Target, a CpXC domain-containing protein from Agathobacter: MIKIEKSICHCGKCGKEFEVKWDVDYVSSYERSMGEEYEYEGEDTFYCPNCDNEIQGKLSIYEYPVGCFNYEQITDVEDSFATKQSYFKEPRVAFFDL

Starting antibody Fv, numbered sequentially along each chain: VH: EVQLQESGPSLVKPSQTLSLTCSVTGDSHPYRSRSWIRKFPGNKLEYMGYISHLDLTAYHPSLKSRISITRDTSKNQYYLQLNSVTTEDTATYYCARFDLRYWGQGTSVTVSS VL: DIVLTQSPATLSVTPGDSVSLSCRASQSVDDDLHWYQQKSHESPRLLIKYATQRASGIPSRFSGSGSGTDFTLSINSVETEDFGMYFCQQDDSFPFTFGGGTKLEIK

The two are predicted to dock like this:
């Protein structure tokens, strides 16, 4: 089970910062020395509450060893004004048994 | 673009087993977990259960004795089996992403003698 | 099971009106409350996730608010394509549950 906390999106159009929550699912795994590394991925779109800039990105999360957060990255960030100034703060991630 | 398509019989007799297939096409996100939901006459929605990427399942308590959710990863298909159906199982059945953010078109099933 | 109670059951309005739909949970679901629209002969469409976060492609006239047990879906200046059923859904606790729905119809 994966839990992702809310984080912050910075709108490159107007500078507003606002909370976002990502949806991800398992996409792949790799065998490594301490067992499987699991990859979770989500592509999502967020709207700035101040100017309605449409900001999209892709969150990747890696679990290794099983039950432990390894690292994350956010890629493919674009917005509807093509500012290249929009970005996301990386969320806190936790893994737990159900 | 991801497409979810439910298929199976539209009419099933009481006491029989209802078997439905969810076929997944398109692959912008290779999401591997799936949910099944049904909508009764009168617009009542019921979350039936899910299957995870590790073949872990969870079922609604009222269905636990009669339901089975399985998958075939080589075909990218997901299956619902509901045993010992009654007329109260008449509904439209949907498959969806695990998080319900994207739903299939639904398939209508009537349980009648 | 967490019961989600939607009110009103039916809401009759003229296009251009602004409306609010209520969803109340029998216990806290934090912000794990989502809103769907379903028109006749269509599948449910996600409108709002996590109480306030507008889903991709959803018009800005839709907004959500609330946390815990009391949630509201707001539609500013209803358009003719907005008529249909609206459901809230929680995934804080299994089994996941839906509200009974609010029908938005033309006056």
């Amino acid at each position: 089970m994966i839990k992702i906390e809310k984080s912050i999106c910075h709108c490159g159009k107007c500078g507003k910062e606002f909370e976002v929550k990502w949806d991800v699912d398992y996409v792949s795994s790799y065998e490594r020395s301490m067992g499987e590394e699991y990859e979770y991925e989500g592509e999502d779109t967020f709207y700035c509450p101040n100017c309605d800039n449409e900001i999209q990105g892709k969150l990747s999360i890696y679990e290794y060893p099983v039950g432990c957060f390894n690292y994350e990255q956010i890629t493919d960030v674009e917005d509807s004004f093509a500012t290249k100034q929009s970005y996301f703060k990386e969320p806190r991630v936790a893994f737990f048994d159900l | 673009e991801v497409q979810l398509q439910e298929s199976g019989p539209s009419l099933v007799k009481p006491s029989q087993t209802l078997s439905l297939t969810c076929s997944v096409t398109g692959d912008s996100h290779p999401y591997r977990s799936r949910s099944w939901i049904r909508k009764f006459p009168g617009n009542k929605l019921e979350y039936m259960g899910y299957i995870s990427h590790l073949d872990l399942t969870a079922y609604h308590p009222s269905l636990k004795s009669r339901i089975s959710i399985t998958r075939d990863t080589s075909k990218n298909q997901y299956y619902l089996q509901l045993n010992s159906v009654t007329t109260e199982d008449t509904a439209t059945y949907y498959c969806a992403r695990f998080d319900l953010r994207y739903w299939g078109q639904g398939t209508s099933v009537t349980v009648s003698s | 099971d967490i019961v989600l109670t939607q009110s009103p059951a039916t809401l009759s309005v003229t296009p251009g009106d602004s409306v609010s739909l209520s969803c109340r949970a029998s216990q806290s679901v934090d912000d794990d409350l989502h809103w769907y629209q379903q028109k006749s002969h269509e599948s449910p469409r996600l409108l709002i996730k996590y109480a306030t976060q507008r889903a991709s492609g959803i018009p800005s006239r839709f907004s959500g608010s609330g946390s815990g047990t009391d949630f509201t879906l707001s539609i500013n200046s209803v358009e003719t394509e907005d008529f249909g059923m609206y459901f809230c859904q929680q995934d804080d606790s299994f089994p996941f549950t839906f509200g009974g729905g609010t029908k938005l119809e033309i006056k």

All structures and effects described here are unverified predictions from a structural model, not measurements.

## Heavy Arg32Tyr

In the starting design, which served as the first template, heavy Arg32 of CDR-H1 hydrogen-bonded through its backbone to target Asp25 and packed against target Tyr26. Relative to the template, Arg32Tyr was predicted to bind far worse.

The mutant could not be placed reliably on the target. Tyrosine can make the same backbone bond, so the side chain was the likely problem: a rigid, neutral ring may have suited this acidic surface less than a flexible, positive arginine.

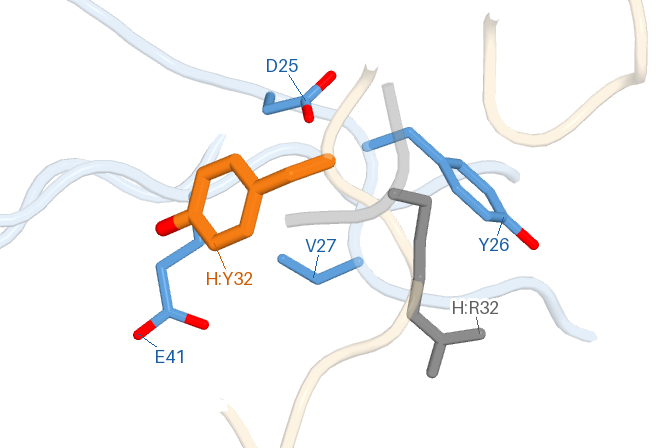
Heavy Arg32Tyr laid onto the template's pose, with the old side chain in gray, the new one in orange and target Asp25, Tyr26, Val27 and Glu41 in blue. Throughout, dashed lines are the polar contacts of just the one model drawn; a bond that most other predictions lack is treated as absent in the text.

## Heavy Ser33Val

The neighboring heavy Ser33 hydrogen-bonded to target Asp25 through both its backbone and its side chain. The predicted outcome of Ser33Val was a large loss of binding.

No dependable pose emerged. Valine has no hydroxyl, and it probably left the aspartate facing a nonpolar group with little to compensate for the missing bond.

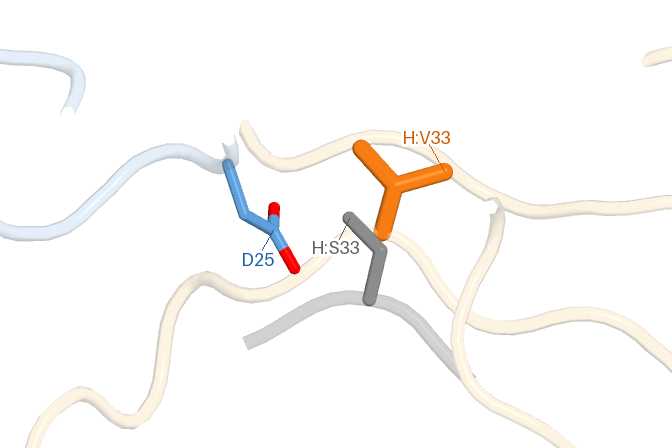
Heavy Ser33Val beside target Asp25.

## Heavy Arg101His

Heavy Arg101, in CDR-H3, lay against target Asp23 and formed a salt bridge with it. The binder carrying Arg101His was modelled to underperform the template by a wide margin.

Its position on the target was uncertain. Histidine is shorter than arginine and mostly uncharged at neutral pH, so it likely lacked the reach and charge to engage the target's carboxylates.

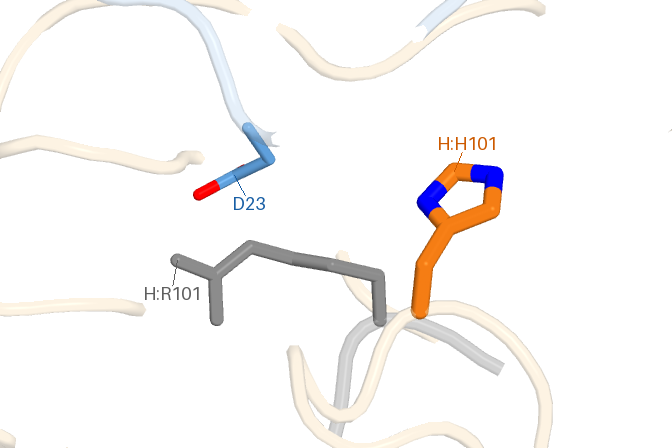
Heavy Arg101His beside target Asp23.

## Light Arg54Lys

In CDR-L2, light Arg54 packed against target Tyr47 and formed a salt bridge with target Asp52. As a result of Arg54Lys, predicted affinity fell sharply.

The model found no convincing complex, even though the charge was conserved. Arginine's flat guanidinium group can lie against an aromatic ring while bonding to a carboxylate, a combination that lysine's compact amine probably could not reproduce.

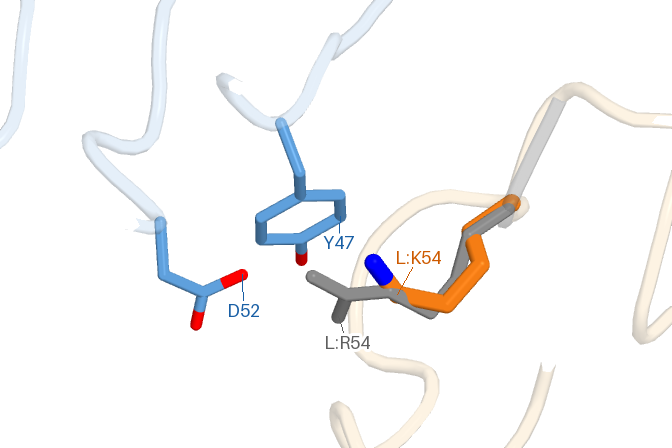
Light Arg54Lys laid onto the template's pose, near target Tyr47 and Asp52.

## Light Tyr50Met

Light Tyr50, also in CDR-L2, rested against target Lys21 and Asp23 and hydrogen-bonded to the latter. The computed verdict on the Tyr50Met mutant was that it would bind much worse.

No binding mode could be assigned with confidence. Methionine retained hydrophobic bulk but offered neither a flat ring nor a hydroxyl, and this target loop may have needed both.

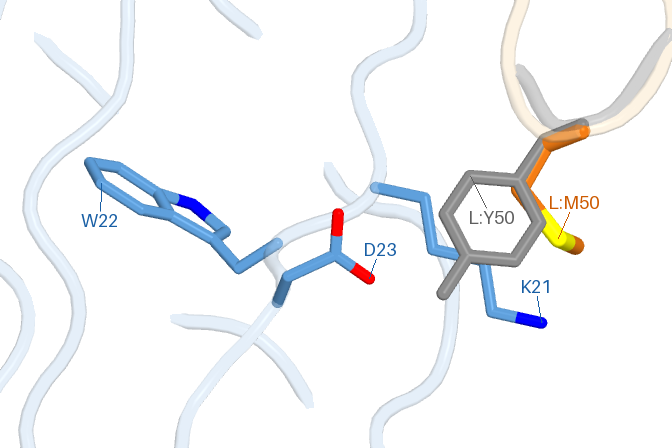
Light Tyr50Met laid onto the template's pose, near target Lys21, Trp22 and Asp23.

## Heavy Ser33Thr/light Ser56Gly

This mutant paired a substitution at heavy Ser33, the hydrogen-bonding partner of target Asp25, with one at light Ser56 in CDR-L2, which touched and hydrogen-bonded to target Thr45. In the computational screen, Ser33Thr/Ser56Gly was predicted to strengthen binding, and the mutant became the template.

Heavy Thr33 preserved the backbone and side-chain bonds to Asp25, while light Gly56 only grazed target Thr45 and Tyr47. Elsewhere, heavy Asp99 came to pack against target Asp23, and heavy Arg101 lost its salt bridge to that residue. Threonine is shaped like valine but has a hydroxyl, which suggests that the hydroxyl was what valine had lacked. Neither substitution was tested alone, so the gain could not be assigned to either.

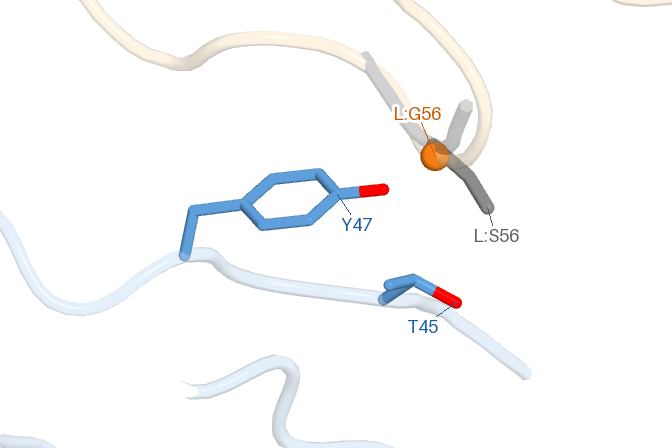
Light Ser56Gly beside target Thr45 and Tyr47.

## Heavy Leu100Gly

Heavy Leu100 sat in CDR-H3, between Asp99 and Arg101, without any lasting contact with the target. Compared with the template, Leu100Gly was predicted to bind better, and it was carried forward.

Glycine made no steady contact either, but the close approach of like charges between heavy Asp99 and target Asp23 disappeared. The effect was presumably indirect, with a more flexible backbone letting the loop settle in a way that eased this repulsion.

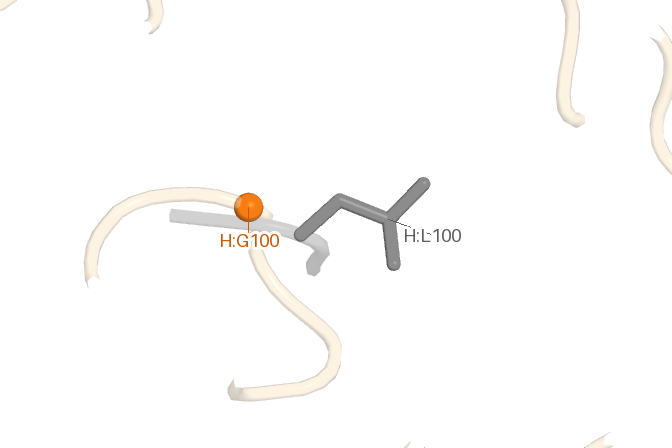
Heavy Leu100Gly, with no target residue close enough to be drawn.

## Light Asp32Trp

Light Asp32, in CDR-L1, formed a salt bridge with target Lys21. The computed outcome of Asp32Trp was a severe loss of binding.

The mutant had no trustworthy pose. Tryptophan removed the lysine's charge partner and put a large ring system in place of a small side chain, and either change could have disrupted the fit.

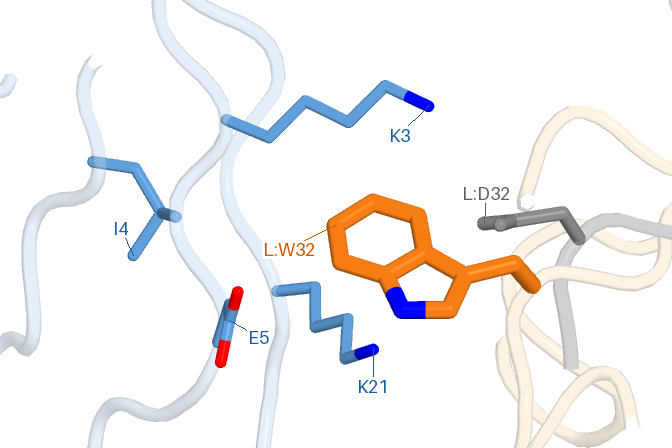
Light Asp32Trp near target Lys3, Ile4, Glu5 and Lys21.

## Light Tyr50Arg

Light Tyr50 still packed against target Lys21 and Asp23, with its hydrogen bond to Asp23 intact. The binder carrying Tyr50Arg was predicted to underperform the template.

The antibody adopted a different pose, in which light Arg50 hydrogen-bonded to target Tyr71. Although arginine might seem a natural partner for Asp23, it would also have brought positive charge close to Lys21. As with methionine, losing the ring and hydroxyl probably undermined the original arrangement.

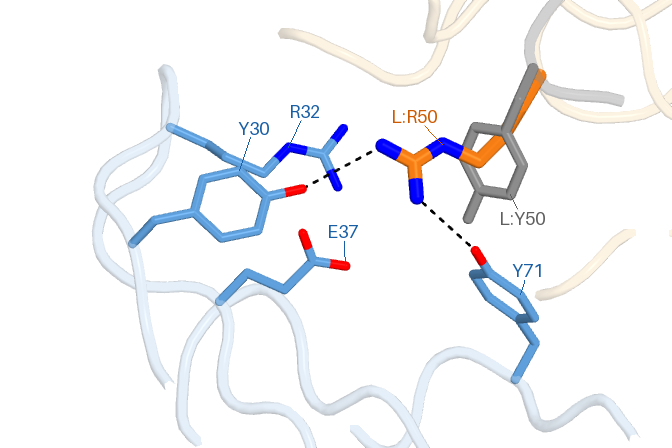
Light Tyr50Arg with the template laid onto the new pose, near target Tyr30, Arg32, Glu37 and Tyr71.

## Heavy Arg101Glu

By this stage, heavy Arg101 had new partners, hydrogen-bonding to the backbone of target Glu43 and forming a salt bridge with target Asp44. With Arg101Glu, modelled affinity dropped steeply.

No reliable complex was obtained. Glutamate could not donate the hydrogen bond and was probably repelled by the acidic patch. Together with the histidine mutant, this pointed to a need for a long, positive side chain, whichever aspartate it reached.

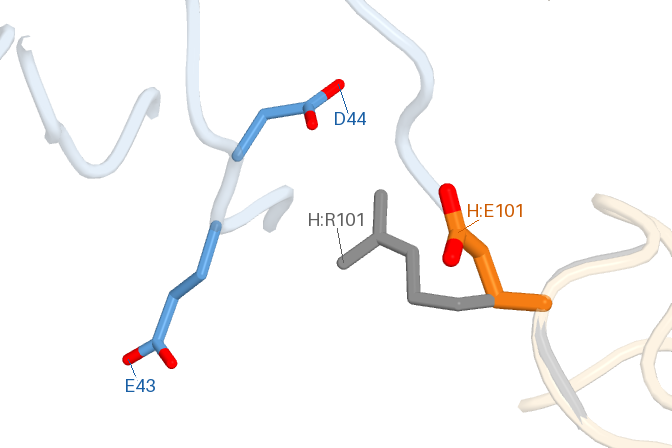
Heavy Arg101Glu laid onto the template's pose, near target Glu43 and Asp44.

## Heavy Leu54Tyr/light Tyr50Met

Heavy Leu54, in CDR-H2, only brushed target Tyr38, whereas light Tyr50 was seated against target Lys21 and Asp23 and bonded to Asp23. The prediction for the Leu54Tyr/Tyr50Met mutant was that it would bind much worse.

The model could not settle on a pose. Light Tyr50Met had already caused a large predicted loss on its own and may have accounted for this one too. Heavy Leu54Tyr evidently did not rescue it, but its own effect remained unknown.

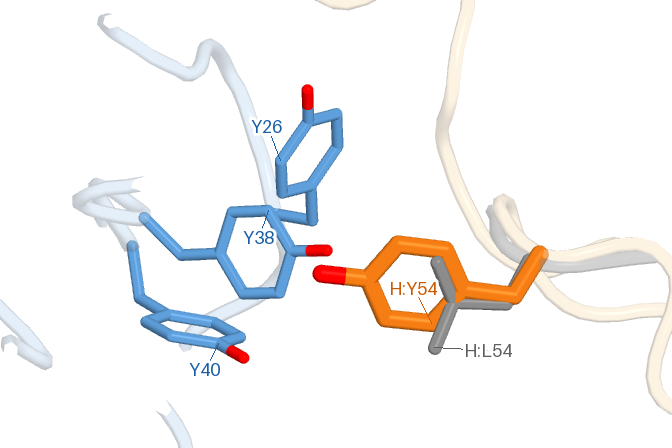
Heavy Leu54Tyr laid onto the template's pose, near target Tyr26, Tyr38 and Tyr40.

## Light Gln53Trp/Gly56Phe

In CDR-L2, light Gln53 hydrogen-bonded to the backbone of target Lys21 and packed against target Phe46, while light Gly56 lightly touched target Thr45 and Tyr47. In the screen, Gln53Trp/Gly56Phe was predicted to weaken binding greatly.

The mutant's placement was again uncertain. Large aromatic side chains may have crowded a loop already lying close to the target, and the glutamine's hydrogen bond was probably lost. The effects of the two substitutions could not be separated.

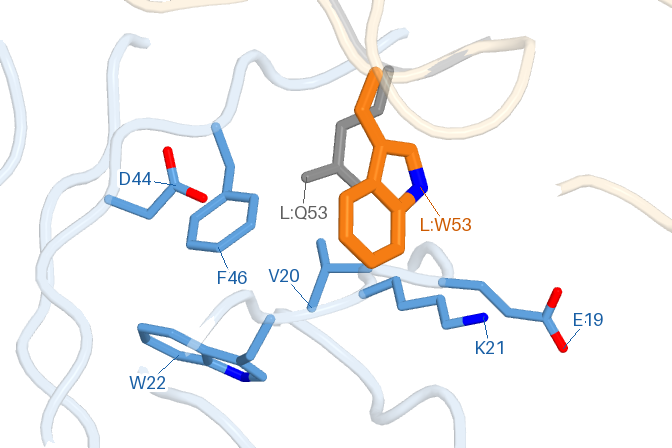
Light Gln53Trp laid onto the template's pose, near target Glu19, Val20, Lys21, Trp22, Asp44 and Phe46.

## Heavy Ser52Arg

Heavy Ser52, in CDR-H2, had no consistent contact with the target. Relative to the template, Ser52Arg was predicted to bind better, and this mutant became the new template.

Heavy Arg52 packed against target Met1. Its length likely bridged a gap that serine could not, adding a contact without displacing an established one. The positive charge may also have suited this acidic target, although no salt bridge appeared.

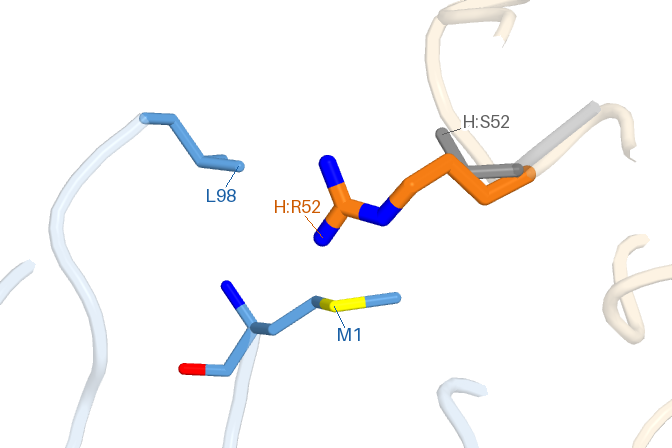
Heavy Ser52Arg near target Met1 and Leu98.

## Heavy Thr33Tyr

Heavy Thr33 held target Asp25 through backbone and side-chain hydrogen bonds. The expected outcome of Thr33Tyr was a loss of binding.

Heavy Tyr33 kept the backbone bond and packed against target Asp25 and Tyr26, but the side-chain bond was gone. Heavy Arg32 gained contact with Asp25, while heavy Arg52 lost its contact with target Met1. Tyrosine's hydroxyl probably sat too far from the backbone to replace threonine's, and the added packing apparently compensated only in part.

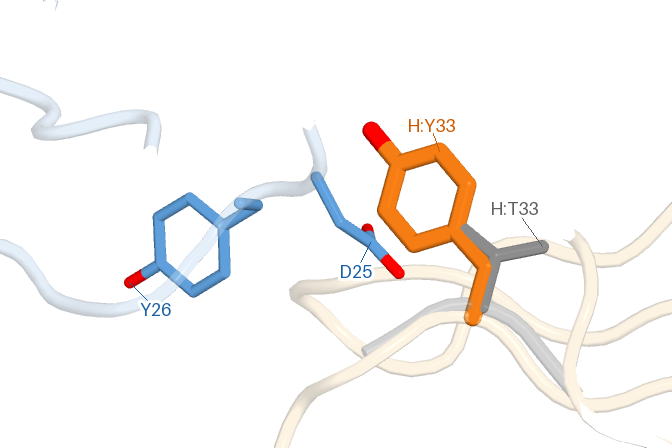
Heavy Thr33Tyr beside target Asp25 and Tyr26.

## Heavy Leu56Ile

Heavy Leu56, in CDR-H2, made no persistent contact with the target. The binder carrying Leu56Ile roughly matched the template in predicted binding, and the substitution was not kept.

Isoleucine made no stable contact either. Exchanging similar hydrophobic side chains outside the contact surface probably changed little for the target.

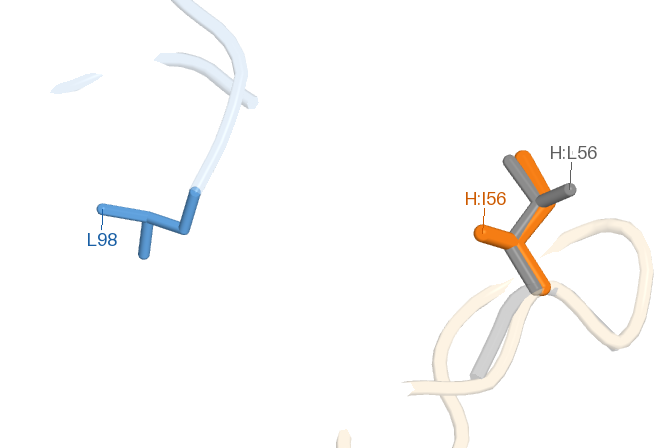
Heavy Leu56Ile near target Leu98.

## The final design

The best design overall combined heavy Ser33Thr/Ser52Arg/Leu100Gly with light Ser56Gly. It had a confidently modelled interface and was predicted to bind far better than the starting antibody.

Final sequence: VH: EVQLQESGPSLVKPSQTLSLTCSVTGDSHPYRTRSWIRKFPGNKLEYMGYIRHLDLTAYHPSLKSRISITRDTSKNQYYLQLNSVTTEDTATYYCARFDGRYWGQGTSVTVSS VL: DIVLTQSPATLSVTPGDSVSLSCRASQSVDDDLHWYQQKSHESPRLLIKYATQRAGGIPSRFSGSGSGTDFTLSINSVETEDFGMYFCQQDDSFPFTFGGGTKLEIK

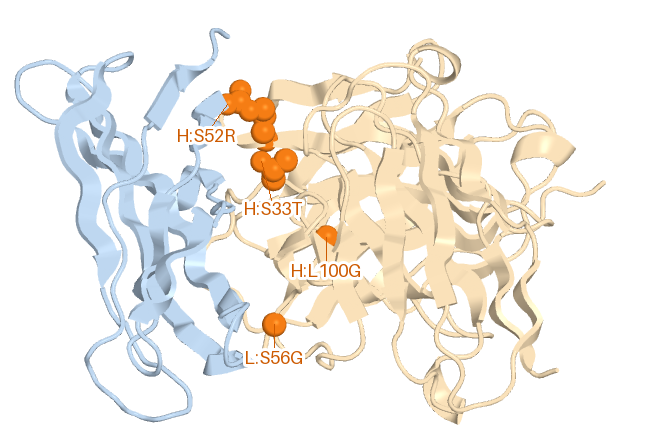
The final complex, with the target in pale blue, the binder in pale orange and the side chains that differ from the start as orange spheres.

On the heavy chain, the predictions favored a small hydroxyl-bearing residue at position 33 for target Asp25, arginine at 101 for the acidic patch around target Asp44, and arginine over tyrosine at 32. They also favored the reach of arginine at 52 toward target Met1, and glycine at 100, probably for its effect on the loop. Heavy His29, Tyr31 and His53 covered target Tyr26 and Val27, though they were never varied.

On the light chain, the predictions favored aspartate at 32 for target Lys21, tyrosine at 50 against target Lys21 and Asp23, and arginine specifically at 54 for target Tyr47 and Asp52. Light Gln53 bonded to the target's backbone, and the untested light Asp31 and framework Lys49 supplied further salt bridges, to target Lys21 and to target Asp23 and Asp44 respectively.

The changes to avoid, by these predictions, were removing or reversing a paired charge, trading a well-placed hydroxyl for a nonpolar group, and putting bulky aromatics in place of polar contacts. The model favored preserving that polar network while refining the residues around it.